Editing a nanobody against a bacteriocin immunity protein

The target is a bacteriocin immunity protein from the Rhizobium/Agrobacterium group.

Target sequence: MMADDSAKSRLKDLIKKLVAVPDTEEELDKITDEINDLSPDSAWSNYIFYSTEFENADGDIDVDRVIEQIYKNKSIIL

Starting nanobody, numbered sequentially along the chain: EVQLVESGGGVVQPGGSLRLSCVASRITYSTHIMAWYRQTPGNQRDWLATIRRGGRTKYADSVKGRFTVSRDNAKNTVYLQMNSLRPEDTALYYCRDLGNDYWGQGTLVTVSS

Modelled complex:
């Protein structure tokens, strides 16, 4: 859906902020809550924090690949 | 679920050093991002340092050059080496696994003469 492009862009921005580590606990919680609201894949945090599959050569998270994974499973999620 | 245990806090004189440890249990992975925070009474927890699984670090300006974060992925342990301690470093120090929104119980550092 074309409406998903806006949500995908927002989700990408939120994940970028999350992995850069917000300065405050409140900001971290707010970002996490919004990701949970927007993500069609409830396992999104596993791709970021508990997998080596989505790390680039620098050891950083490849956010584009995480987003691809989140939307790959979109139609399967109940 | 991850359980975090901080240790190494204590009372030191200004200019002294302490090394804090944070051990994570329930280990099937080295958590990608671990962070250190500290809290004084009446204030929110302030971010101090972050360390990634690959070892890359980032520091808040207030501690840069004095504090060093490191990790031993085989032991699922993160360390905070604190040098040149000042009275304003007195706080409850926490580690956090950013993937699980879990905090340890904290370890108290008191810097006073």

Every structure and outcome here is a computer prediction, and no binding has been measured.

1. In the binder's CDR3, Leu98 rests against the target's Val21 and Phe49. Is L98F bad news for binding? Result: Yes, predicted binding worsens. The variant has no reliable placement on the target, so its contacts are unknown. Phenylalanine is still hydrophobic, but its broad, rigid ring may fit this patch less well than a branched leucine.

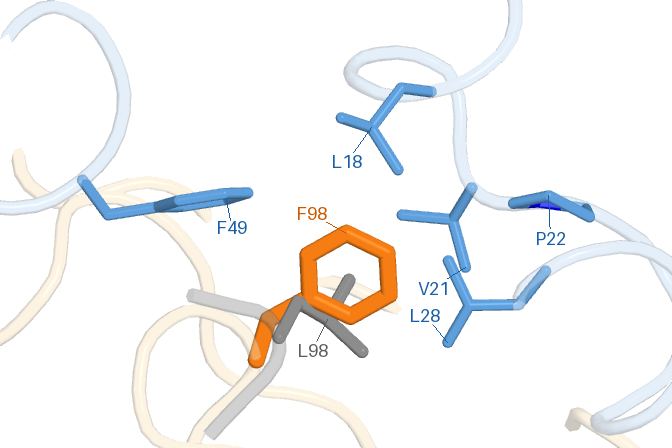
L98F near target Leu18, Val21, Pro22, Leu28 and Phe49, with the old side chain gray, the new one orange and target residues blue. In every panel, a dashed line is a polar contact in that particular model; only those that persist from model to model count as bonds in the text.

2. The binder's Arg56, in CDR2, forms a salt bridge with Asp60 in a target loop. What's the call on R56Y: keep, cut or indifferent? Result: Cut; predicted binding falls. The complex is too uncertain to inspect, but a neutral tyrosine cannot replace the charge pairing, which is the likely cost.

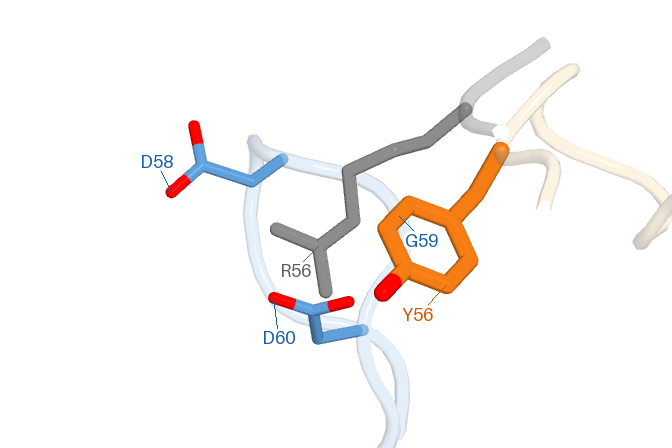
R56Y beside target Asp58, Gly59 and Asp60.

3. Also in CDR2, Arg53 makes a salt bridge with the target's Glu55 and a hydrogen bond to the backbone of its Phe49. How would R53K change the interaction? Result: It is expected to weaken it, and no dependable pose emerges. Lysine keeps the positive charge, so charge alone seems insufficient. Arginine's longer reach and forked tip may be what lets it serve both partners.

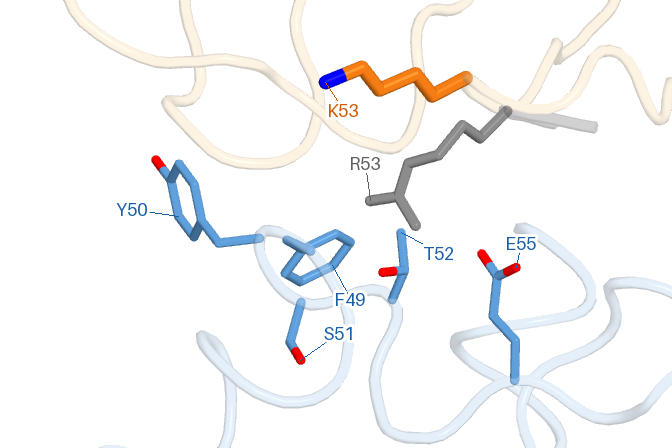
R53K with target Phe49, Tyr50, Thr52 and Glu55.

4. The target's Tyr50 lies against the binder's Tyr29 in CDR1 and hydrogen-bonds to its Asn100 in CDR3. What does Y29F/N100I do to binding? Result: It leaves predicted binding about the same, and the edits are not kept. Both remove polar groups, which hints that neither group is essential. However, the variant's pose is uncertain, and one edit could be masking the other.

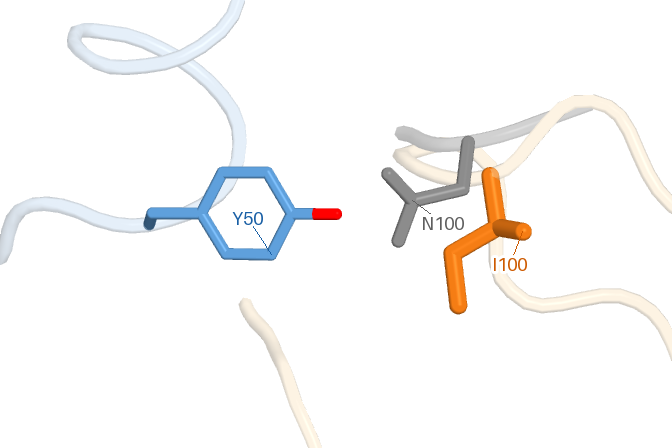
N100I next to target Tyr50.

5. Ile33, in CDR1, nestles among the target's hydrophobic Val19, Val21 and Phe49. Would the I33P variant bind more weakly than the best design so far, or more strongly? Result: More weakly, the prediction says, with no clear docking position. Proline offers less side chain to bury and restricts the backbone, and either could spoil the fit.

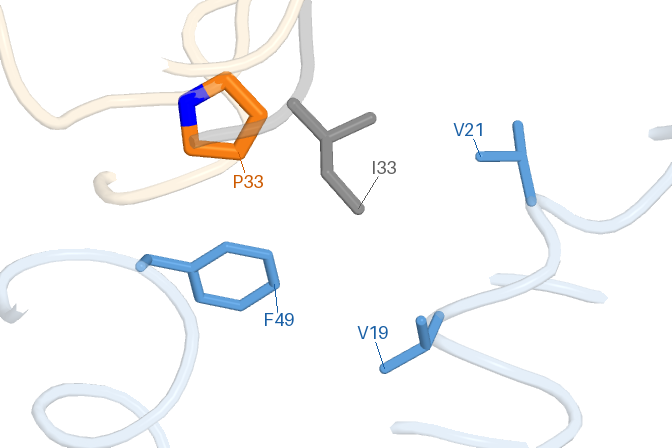
I33P among target Val19, Val21 and Phe49.

6. R56H puts histidine in place of the CDR2 arginine that pairs with the target's Asp60. Is that bad news? Result: Yes, modelled binding declines and the pose is unresolved. Histidine is shorter and mostly uncharged at neutral pH. Together with the tyrosine result, this suggests that the position benefits from a long, positive side chain.

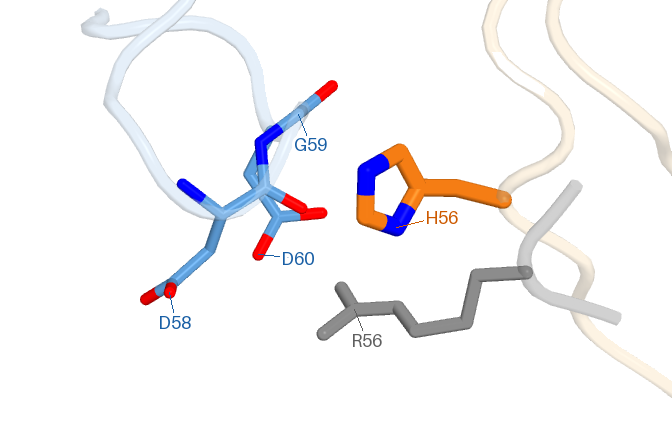
R56H facing target Asp58, Gly59 and Asp60.

7. In CDR1, Tyr29 touches the target's Tyr50. Nearby, the binder's His32 sits against target Phe49, Glu55 and Ile61, hydrogen-bonding to Glu55 and pairing backbone to backbone with Phe49. Keep, cut or indifferent on Y29L/H32Q? Result: Cut; computed binding worsens, and no trustworthy complex forms. Each edit removes a flat ring from the interface, which may loosen the packing, but their effects cannot be separated.

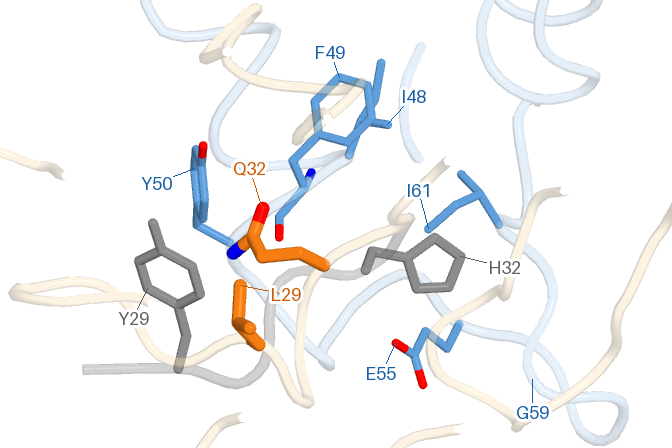
Y29L/H32Q laid onto the earlier design's pose, with target Phe49, Tyr50, Glu55 and Ile61.

8. Arg52, in CDR2, hydrogen-bonds to the backbone of the target's Val19 and forms a salt bridge with its Asp60. How would R52L affect the interaction? Result: It is predicted to weaken it. The variant cannot be placed with confidence, but a leucine side chain can make neither polar contact, a plausible reason for the drop.

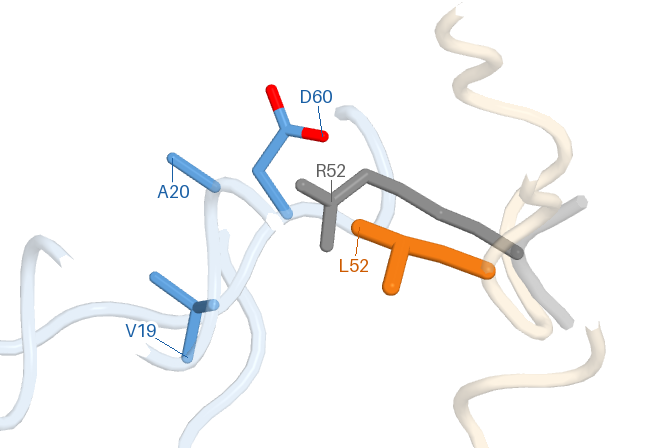
R52L near target Val19, Ala20 and Asp60.

9. Gly54, in CDR2, has no side chain and no consistent contact with the target. What does G54N do to binding? Result: It greatly enhances predicted binding, and this becomes the best design so far. Asn54 hydrogen-bonds to the backbone of the target's Asp58. Elsewhere, the binder's Thr31 gains a hydrogen bond to the backbone of target Phe49, and its framework Gln44 bonds to target Thr24 and the Glu25 backbone. The binder's Asp101 also no longer sits close to the like-charged target Asp29. A small polar anchor on the acidic loop seems to help the whole interface settle.

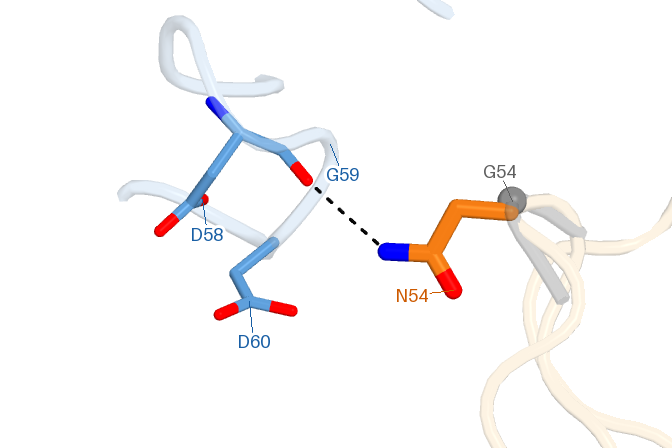
G54N alongside target Asp58, Gly59 and Asp60.

10. N54Y replaces that new asparagine, bonded to the target's Asp58 backbone, with a large aromatic residue. Would the variant bind more weakly or more strongly? Result: More weakly, by prediction, so Asn54 stays. Tyr54 lies against target Glu55 and Gly59 and hydrogen-bonds to Glu55, while the binder's Leu98 picks up target Val21. But the Asp58 bond disappears, as does the bond from the binder's Gln44 to the Glu25 backbone. The added contacts apparently do not make up for those well-placed hydrogen bonds.

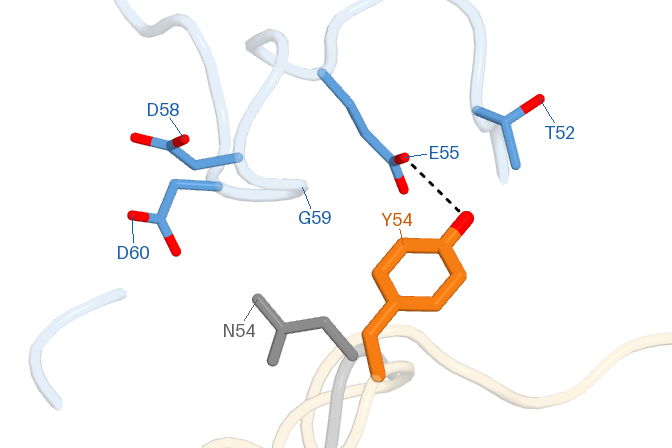
N54Y with target Glu55, Asp58, Gly59 and Asp60.

11. In the best design so far, Arg53 bonds to the target's Phe49 backbone, leans on its Thr52 and pairs with its Glu55. Is R53P bad news for binding? Result: Yes, predicted binding is far worse, with no credible pose. Proline has no charge or hydrogen-bond donor and may distort CDR2. Since even lysine fell short, arginine's particular geometry probably matters.

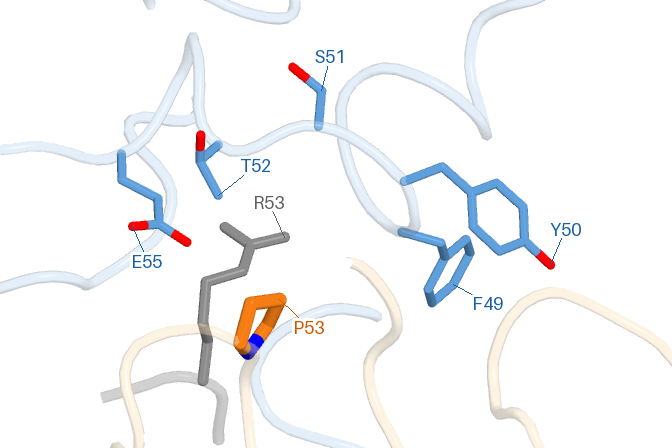
R53P near target Phe49, Thr52 and Glu55.

12. The binder's Leu98 now sits against the target's Leu28 and Phe49. What's the call on L98D: keep, cut or indifferent? Result: Cut; modelled binding drops sharply and the pose becomes unreliable. Burying a carboxylate among hydrophobic residues is costly, especially on an acidic target. Taken with L98F, this suggests the site cares about both shape and hydrophobicity.

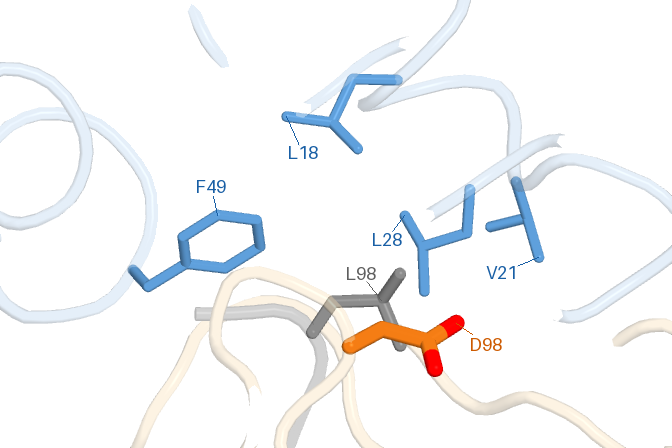
L98D among target Leu18, Val21, Leu28 and Phe49.

13. Gly99, in CDR3, only grazes the target's Ser45, Phe49 and Tyr50. How would G99S change the interaction? Result: It is expected to weaken it severely, leaving no well-defined complex. Such faint contacts don't explain a loss this large. Perhaps there is no room for a side chain, or the loop needs a backbone shape that only glycine adopts easily.

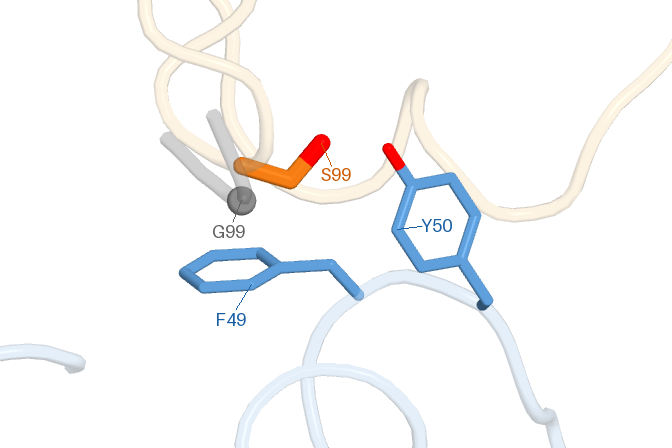
G99S beside target Phe49 and Tyr50.

14. In CDR1, Thr31 hydrogen-bonds to the target's Phe49 backbone and touches its Tyr50. In CDR2, the binder's Lys58 just brushes target Ala20. What does T31I/K58G do to binding? Result: It enhances predicted binding, and both edits are carried forward. Ile31 keeps the Tyr50 contact without the hydrogen bond, and Gly58 has no lasting contact. New hydrogen bonds join the binder's Tyr37 to the target's Pro22 backbone, its Asn54 to Asp60, and its Gly99 backbone to Tyr50. Those from the binder's Gln44 to Thr24, Arg53 to the Phe49 backbone and Asn100 to Tyr50 are lost. Isoleucine may suit the tyrosine ring, or removing the lysine may let the binder reseat, but neither edit can be credited alone.

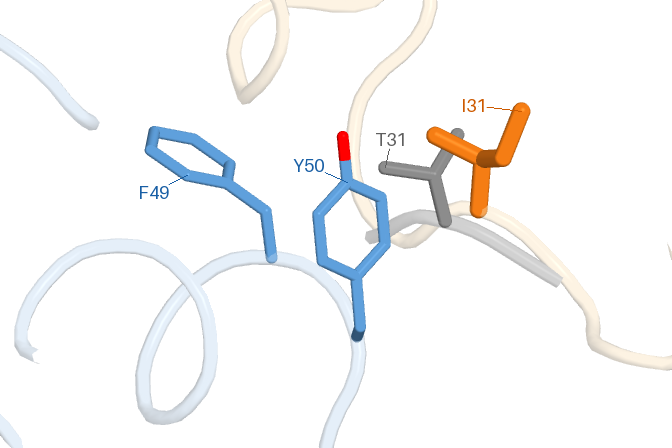
T31I against target Phe49 and Tyr50.

15. In CDR1, His32 still engages the target's Phe49, Glu55 and Ile61, while Ile33 touches its Val19 and Phe49. Would the H32N/I33W variant bind more weakly or more strongly? Result: More weakly, according to the prediction. Trp33 keeps isoleucine's partners, reaches target Ile61 and bonds to the Ile48 backbone, but Asn32 holds only a hydrogen bond to the Phe49 backbone. The binder's Arg52 and Gln44 gain polar contacts, while its Ile31 loses target Tyr50 and its Tyr37 loses Pro22. The bulky tryptophan may shift CDR1, or the histidine may be missed; the paired edits leave this open.

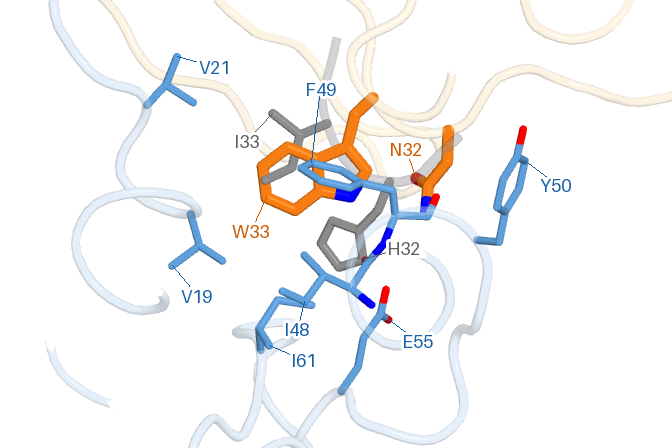
H32N/I33W with target Val19, Ile48, Phe49, Tyr50, Glu55 and Ile61.

16. In the best design so far, Arg52 retains its hydrogen bond to the target's Val19 backbone but no longer pairs with Asp60. Is R52F bad news? Result: Yes, computed binding weakens. Phe52 only skims Val19, and fresh framework contacts with target Thr24 and Leu28 do not rescue the variant. Leucine and phenylalanine both lack a side-chain donor, so the bond to Val19 is probably worth keeping.

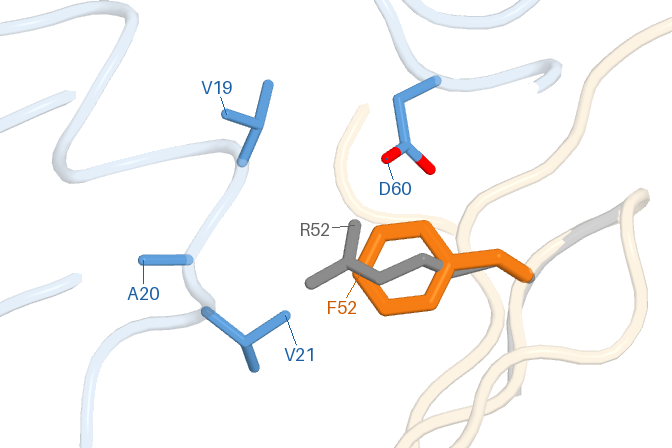
R52F near target Val19, Ala20, Val21 and Asp60.

17. In CDR2, the binder's Thr50 touches the target's Val21, and Arg53 holds its salt bridge to target Glu55. Keep, cut or indifferent on T50F/R53V? Result: Cut; predicted binding is much worse, with no convincing pose. Losing Arg53 would be consistent with the earlier edits there, but phenylalanine might also crowd Val21, so the cause is not isolated.

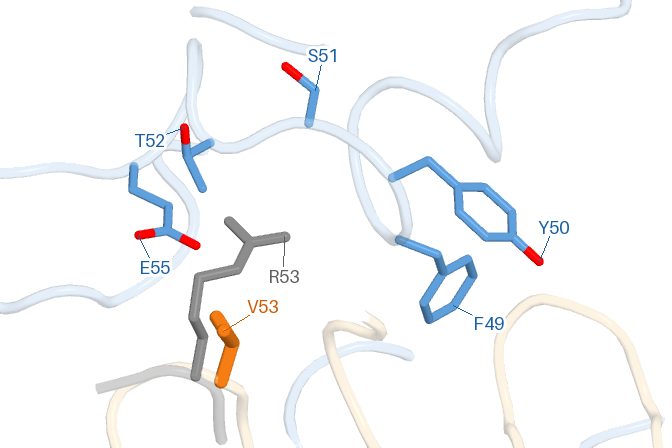
R53V with target Phe49, Thr52 and Glu55.

18. T50D changes the same CDR2 threonine, which rests on the target's Val21, to aspartate. How would that change the interaction? Result: It is predicted to strengthen it, and the edit is kept. Asp50 still touches Val21 and gains no salt bridge. The binder's Arg53 recovers its contacts with target Thr52 and the Phe49 backbone, while its Asn54 loses the bond to Asp60 and its Gln44 loses some packing against Glu26. A charge beside valine is not an obvious gain, and the direct contacts don't explain it. Aspartate may instead help arrange the binder's own CDR2.

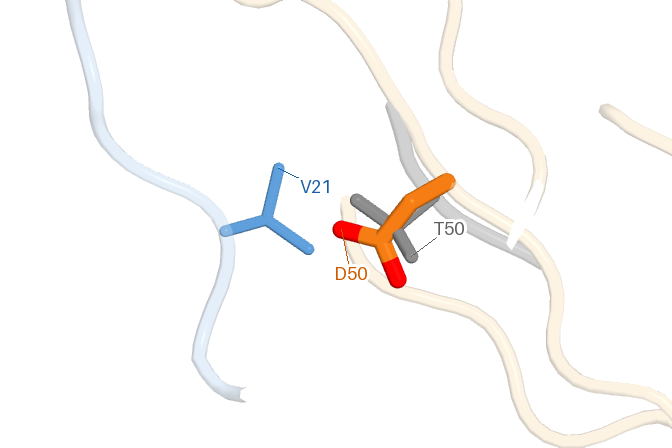
T50D next to target Val21.

The best design overall carries T31I/T50D/G54N/K58G. It has a confidently modelled interface and is predicted to bind far better than the starting nanobody.

Final sequence: EVQLVESGGGVVQPGGSLRLSCVASRITYSIHIMAWYRQTPGNQRDWLADIRRNGRTGYADSVKGRFTVSRDNAKNTVYLQMNSLRPEDTALYYCRDLGNDYWGQGTLVTVSS

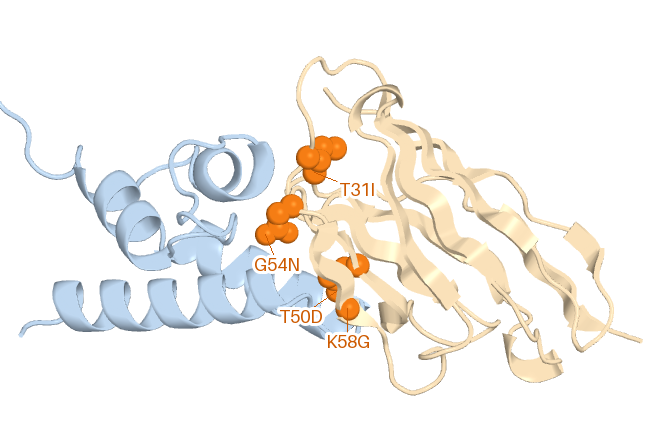
The whole final complex, with the target pale blue, the binder pale orange and side chains that differ from the start as orange spheres.

So what does this target want? For its hydrophobic patch of Val19, Val21, Leu28 and Phe49, the predictions favor medium-sized aliphatic side chains, supplied by the binder's Ile33 and Leu98. The binder's His32 adds a ring that both packs and hydrogen-bonds. Around the target's Tyr50, the best design uses Tyr29, Ile31, Asp97 and the backbone of Gly99. Its framework joins in too, with Tyr37, Gln44, Arg45, Trp47 and Trp103 lining the target stretch from Val21 to Glu26.

In CDR2, the predictions favor precise polar contacts: Arg52 for the target's Val19 backbone, Arg53 for Glu55 and the Phe49 backbone, Asn54 for the Asp58 backbone, and Arg56 for Asp60. Aspartate is preferred to threonine at binder position 50, though the reason is unclear.

The predictions argue against replacing those arginines, even with lysine at 53, and against proline at 33 or 53, an aromatic ring at 52, 54 or 98, a negative charge at 98, and even a side chain as small as serine at 99.